A tyrosine in a loop, close to two helical isoleucines, marked one end of the binding site on a helix-turn-helix domain-containing protein from Streptococcus suis. A three-helix minibinder of 94 residues lay with its first helix along this site.

Target sequence: MALGNKEIMAENIKYFMDKKGVDRNQLCADLDLKYMTVSDWINAKSYPRIDKIELLANYFGVSKSDLVEPRNSPTKEHPSTIDLSNLRERVVLFDGKPLSDEDVEKITKIIELSLEVSASEDK

Starting binder: GPPPEDEMSEEEQEEFLERVRIERIQELLLILLIRVFSRPSSGAIIRVISLIRRLIRIIRAGRSGGSSRRSRRRRMRELDEIAREVARLLRELQ

Computed backbone of the complex, before any changes:
């Protein structure tokens, strides 16, 4: 039986609280949140607004995806900590060789096309 | 005073979930691209480009105003299919 959005969020918050070693009181104190608000999230009675999801993600050091998607989701197959802003300067060492300039250019063009479609749709 | 700490509506939740799913798939596709270009093959590159094209189509469909629950549910299923294929390829190239 599939869990609903509130249940998934509640389970993820509890999971990351346990991993970080904080209880509800500490979470509330650290983030200046009301106890009943956090209690409602943890009990799957309410779903946090986007600004609170971002606050929680930053606090736990995780992505929004880690909070909103089930832990068995295909998107969580590969945890991402890659710094995308430095793509050209990073060495990808699958077989010990860096990417060629041609390879980087192809990757850049593919990414730019994806972003260009997103940007043009915002008009 | 500040606005109430009300829950997002179900529609707002679904819109947000779609956006987050797309962002995550974009990140995974970047990782996949990096791995493919470390050991290039035309077959692997073509498969990744095909996945990117599918993702772009979904983004455009969602932004062009197809906001029904049925349309969003279809787009979310397609996103899940892309995510599964990306994950499979990441395992293959590991």

All structures and outcomes here came from a structural model and are plausible predictions, untested by experiment.

## Design 1: R39S

The replacement R39S left predicted binding about the same. Neither arginine nor serine at this binder loop position kept hold of the target, and the starting design was retained.

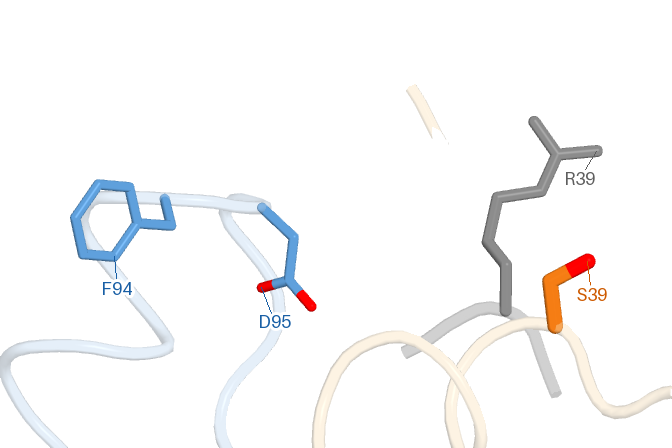
R39S near target Phe94 and Asp95, with the old side chain gray, the new one orange and target residues blue. Throughout, dashed lines are the polar contacts of just the one model drawn; a bond that most other predictions lack is treated as absent in the text.

## Design 2: L30F

With L30F, the binder was about as likely to bind, by the model. In helix 1, leucine had rested against target Leu84, whereas phenylalanine met Leu87 and Ile111 in a shifted pose, apparently an even trade of hydrophobic contacts.

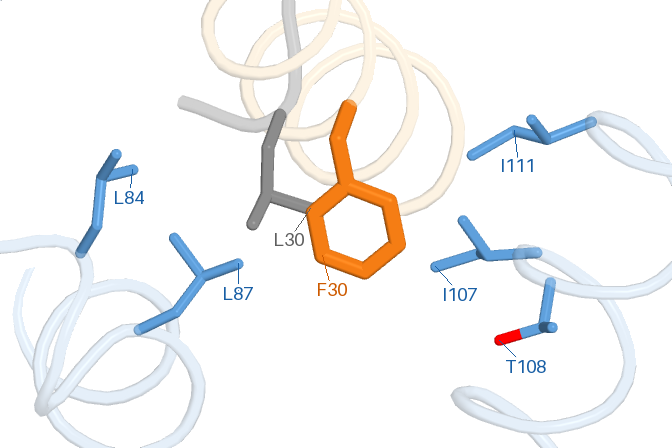
L30F among target Leu84, Leu87, Ile107 and Ile111.

## Design 3: L30S

L30S also made little difference to predicted binding. The small, polar serine only grazed target Leu84 as the pose shifted, suggesting that binder position 30 contributed little. Neither replacement there was kept.

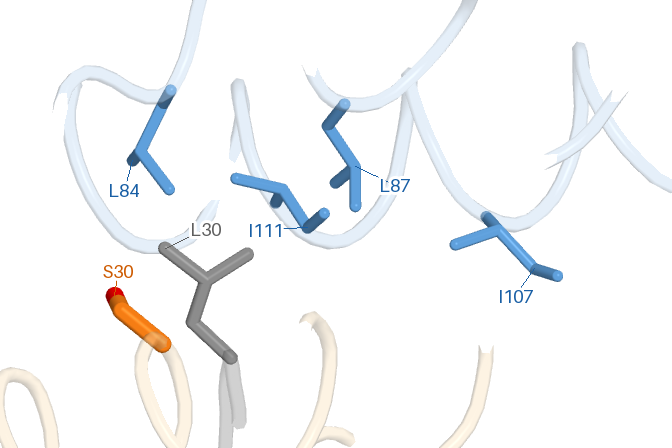
L30S with target Leu84, Leu87, Ile107 and Ile111.

## Design 4: F16L+R24P+S38K

F16L+R24P+S38K was predicted to bind more weakly, and the model could not place it reliably. Binder Phe16 had lain against target Ile50, Ile53, Lys64 and Val68, while binder Arg24 had hydrogen-bonded to the target backbone at Thr75 and His78. Proline cannot make those bonds and may have disrupted helix 1, but its effect was not isolated.

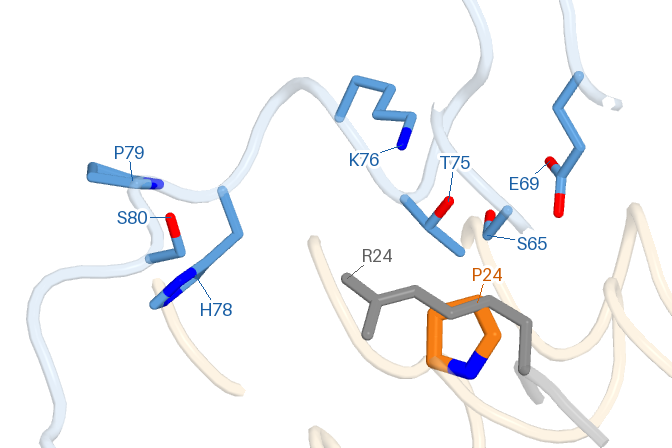
R24P near target Ser65, Glu69, Thr75 and His78.

## Design 5: Q13I+F16Y

Q13I+F16Y was predicted to bind more tightly and became the best design so far. Binder Ile13 gave up glutamine's hydrogen bond to target Asn5 and nestled against both Asn5 and Tyr47. In the shifted pose, binder Tyr16 kept target Ile50 and Ile53 as partners but left Lys64 and Val68. A nonpolar neighbor may have suited the target's tyrosine ring, although either replacement could have supplied the gain.

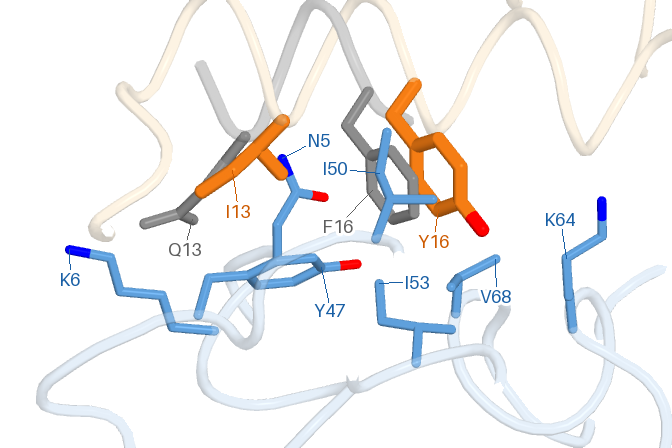
Q13I+F16Y with target Asn5, Tyr47, Ile50 and Ile53.

## Design 6: I25Y+I34V

Adding I25Y+I34V made binding less likely, by the model. Binder Tyr25, like isoleucine, only brushed target Thr75, and position 34 moved from target Val91 to Ile107. Binder Arg21, Arg24 and Arg84 lost their packing against target Glu69, Thr75 and Pro74, respectively, which may explain the decline.

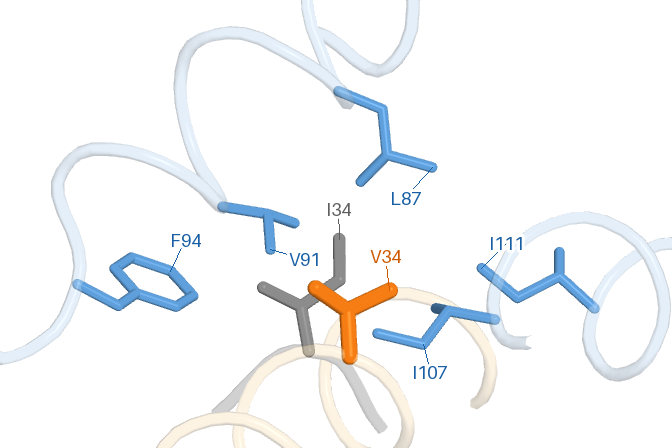
I34V near target Val91 and Ile107, with the old binder laid onto the new pose.

## Design 7: I45L+A87G

Predicted binding held steady with I45L+A87G, and the pair was set aside. Binder position 45, in helix 2, had no lasting contact in either form. In helix 3, glycine lacked the methyl group that had touched target Glu77, evidently a minor contact.

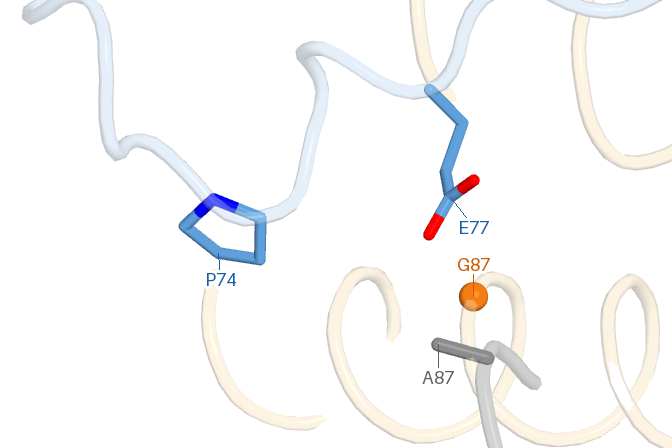
A87G beside target Pro74 and Glu77.

## Design 8: D6P+I45L+I46P

D6P+I45L+I46P was no more or less likely to bind, by the model. In the binder's opening loop, Pro6 touched target Arg49 more lightly than aspartate had. Binder Leu45 just reached target Ile110, and position 46 stayed outside the interface.

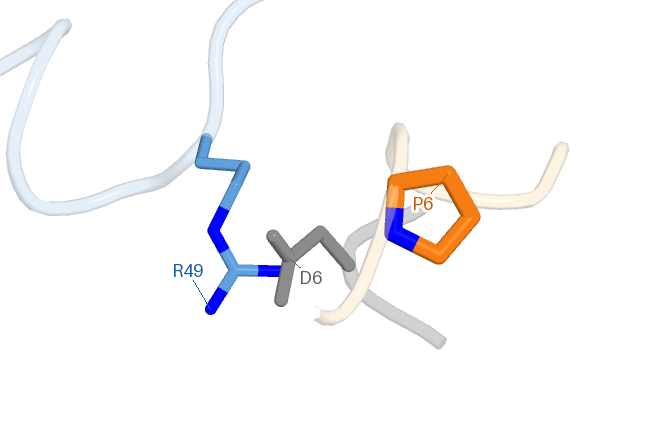
D6P beside target Arg49.

## Design 9: Y16E+L17V+L30M

Y16E+L17V+L30M left predicted affinity essentially unchanged. Binder Glu16 kept target Ile50 but lost Ile53, binder Val17 still met target Asn5 and Val68, and binder Met30 let go of target Leu84 and Ile111. The contacts did not explain why these losses were tolerated.

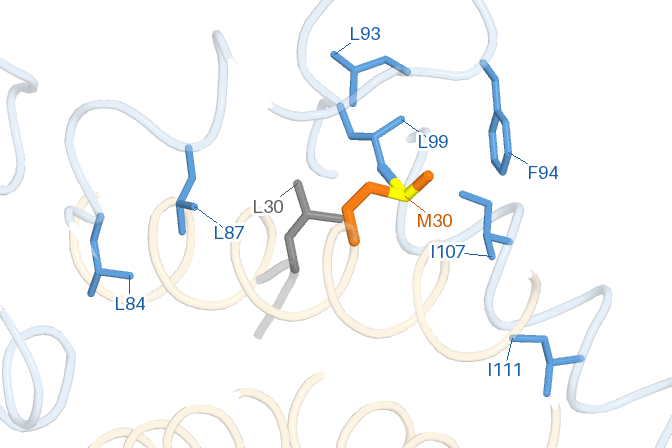
L30M with target Leu84, Leu87, Ile107 and Ile111.

## Design 10: I34V

Alone, I34V was predicted to bind about as tightly as the best design so far. The shorter side chain exchanged target Val91 for another hydrophobic partner, Leu87. This pointed to I25Y, or the combination, as the cause of the decline in design 6.

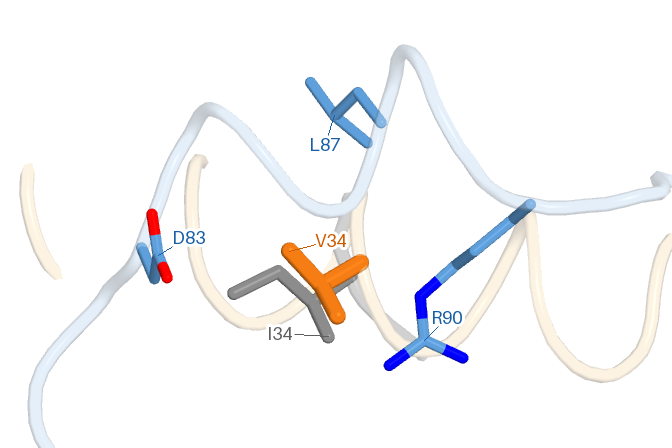
I34V near target Asp83, Leu87 and Arg90, with the old binder laid onto the new pose.

## Design 11: E23L+R63Q+A83I

The model predicted weaker binding for E23L+R63Q+A83I. Binder Leu23 could not form glutamate's salt bridge to target Lys64, and binder Gln63 lost arginine's contact with target Val117. Binder Ile83 reached target Thr75 as well as Pro74. The missing charge pair was a plausible cost, though the other replacements and a shifted pose obscured its share.

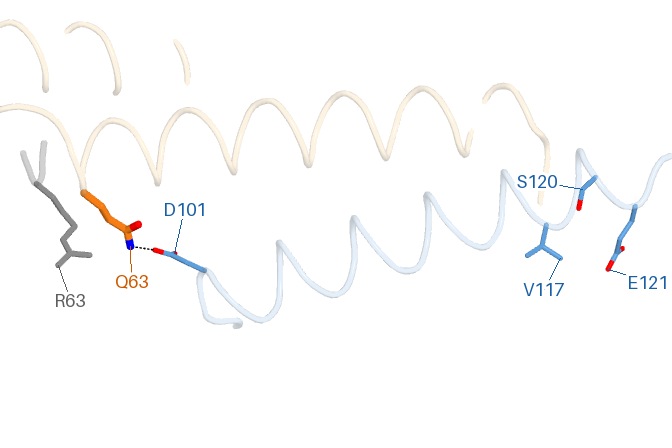
R63Q with target Asp101, Val117, Ser120 and Glu121.

## Design 12: E14Q+Y16R+I31L

E14Q+Y16R+I31L was far less likely to bind, by the model, and yielded no trustworthy arrangement. Binder Glu14 had scarcely touched the target, but Tyr16 had covered target Ile50 and Ile53, and binder Ile31 had leaned on target His78 and Ile82. Arginine near target Lys64 might have been repelled, or leucine might have fitted poorly; neither effect was isolated.

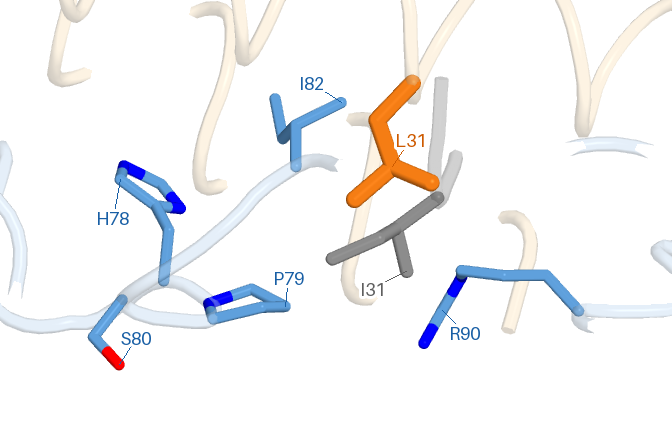
I31L near target His78, Pro79 and Ile82.

## Design 13: I25Y

I25Y by itself was predicted to bind more weakly. Tyrosine made fuller contact with target Thr75, but the pose shifted. Binder Arg21 lost its packing against target Glu69, and binder Arg24 lost both target Ser65 and a hydrogen bond to the His78 backbone. In this background, accommodating the ring seemed to cost more than it returned.

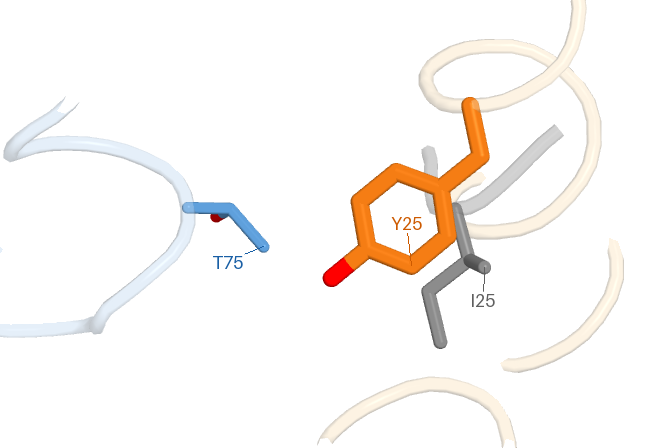
I25Y beside target Thr75.

## Design 14: A87G+E92A

A87G+E92A brought no appreciable change in predicted binding. Glycine again loosened the contact with target Glu77, and binder position 92 had no steady partner before or after. Design 5 remained the best design so far.

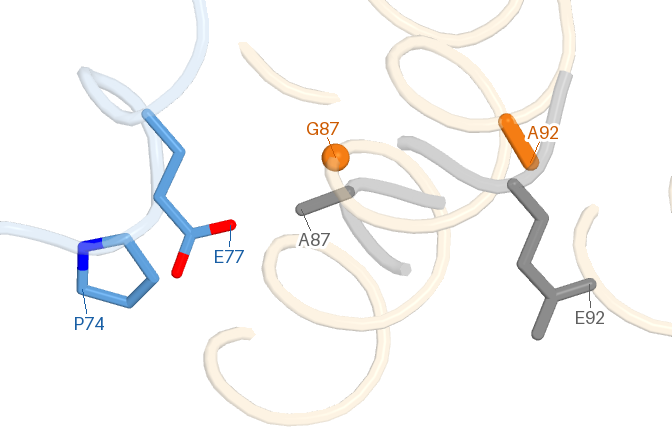
A87G+E92A with target Pro74 and Glu77.

## Design 15: L17I

L17I made binding more likely, by the model, and was carried forward. Binder Ile17 kept target Asn5 but released Val68, which binder Tyr16 picked up as the pose shifted. Branching nearer the backbone may have let helix 1 settle more favorably, although valine, similarly branched, had brought no gain among the replacements of design 9.

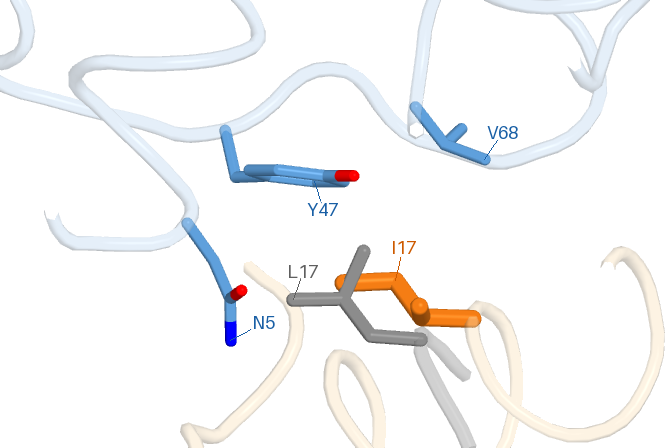
L17I with target Asn5, Tyr47 and Val68.

## Design 16: E15R+Y16F+E78L

Weaker binding was predicted for E15R+Y16F+E78L. Binder Phe16 held target Ile50 and Ile53 but lost Val68, and new contacts elsewhere did not compensate. This hinted at a preference for tyrosine. However, the other two replacements, though away from the target, made the binder more positive and could also have mattered.

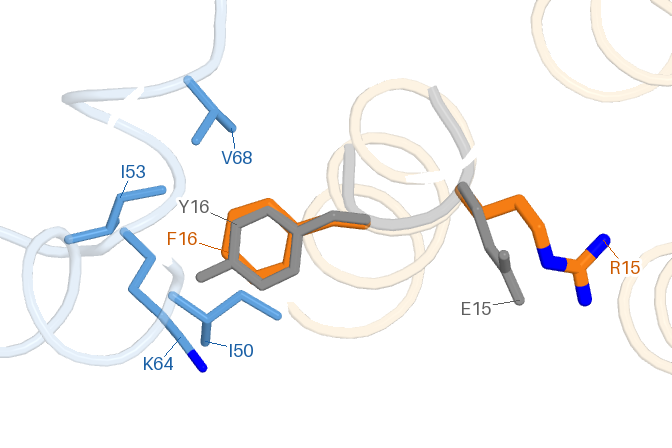
E15R+Y16F with target Ile50, Ile53, Lys64 and Val68, the old binder laid onto the new pose.

## Design 17: D6P+I25Y+A87G

D6P+I25Y+A87G was predicted to bind more tightly than design 15 and was kept. In a shifted pose, binder Tyr25 hydrogen-bonded to target Glu69 and lay against Glu69 and Thr75. Binder Pro6 made a backbone hydrogen bond to target Arg49, while binder Gly87 left target Glu77 and skimmed Pro74. Binder Arg60 also gained a salt bridge to target Asp122.

None of these replacements had improved an earlier design. Their combination, or the presence of binder Ile17, may have allowed a pose in which the tyrosine hydroxyl found a partner.

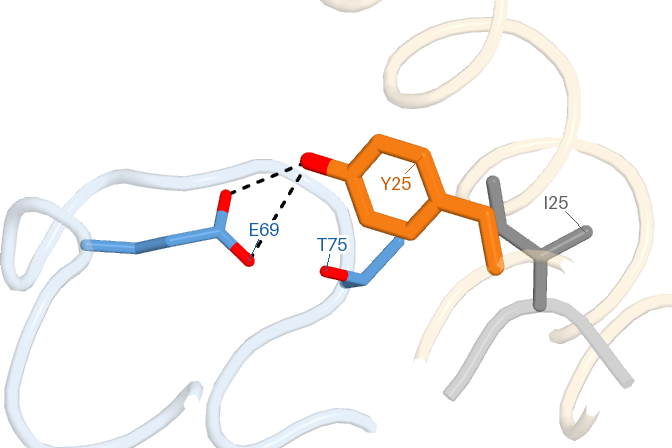
I25Y with target Glu69 and Thr75.

## What the predictions favored

Design 17 was the best overall. It carried D6P+Q13I+F16Y+L17I+I25Y+A87G and was far more likely to bind than the starting design, by the model.

Final binder: GPPPEPEMSEEEIEEYIERVRIERYQELLLILLIRVFSRPSSGAIIRVISLIRRLIRIIRAGRSGGSSRRSRRRRMRELDEIAREVGRLLRELQ

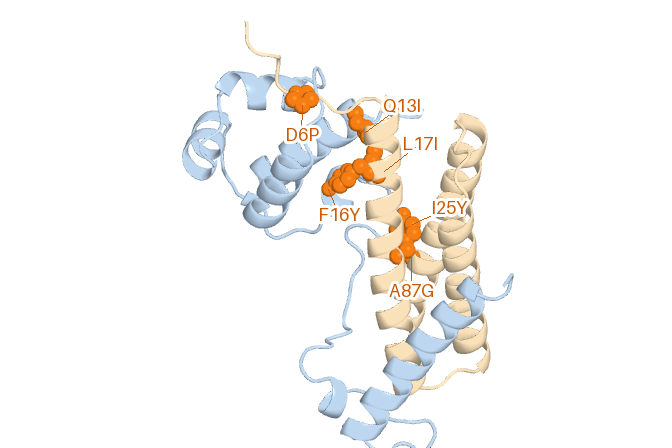
The final complex, with the target pale blue, the binder pale orange and side chains that differ from the start as orange spheres.

The predictions favored a long first helix that matched the changing chemistry of the site. At one end, binder isoleucines 13 and 17 together covered target Asn5, Tyr47 and Val68, with binder Tyr16 against target Ile50 and Ile53. Of the retained replacements, only L17I was shown to help alone.

In the middle, the favored binder set a compact Val20 among polar side chains: Arg21 and Tyr25 for target Glu69, Glu23 for target Lys64, and Arg24 for target Ser65. Farther along, nonpolar binder residues 31, 34 and 37 met target Ile82, Leu84, Leu87, Val91 and Ile107, while binder position 30 accepted varied side chains. Charge pairs flanked this core, joining binder Glu5 to target Arg49, and binder Arg53 and Arg60 to target Glu121 and Asp122.

The predictions disfavored binders with proline at 24, arginine at 16 or leucine at 23, although each was tried only alongside other replacements. They also argued against tyrosine at binder position 25 unless the pose let it reach target Glu69.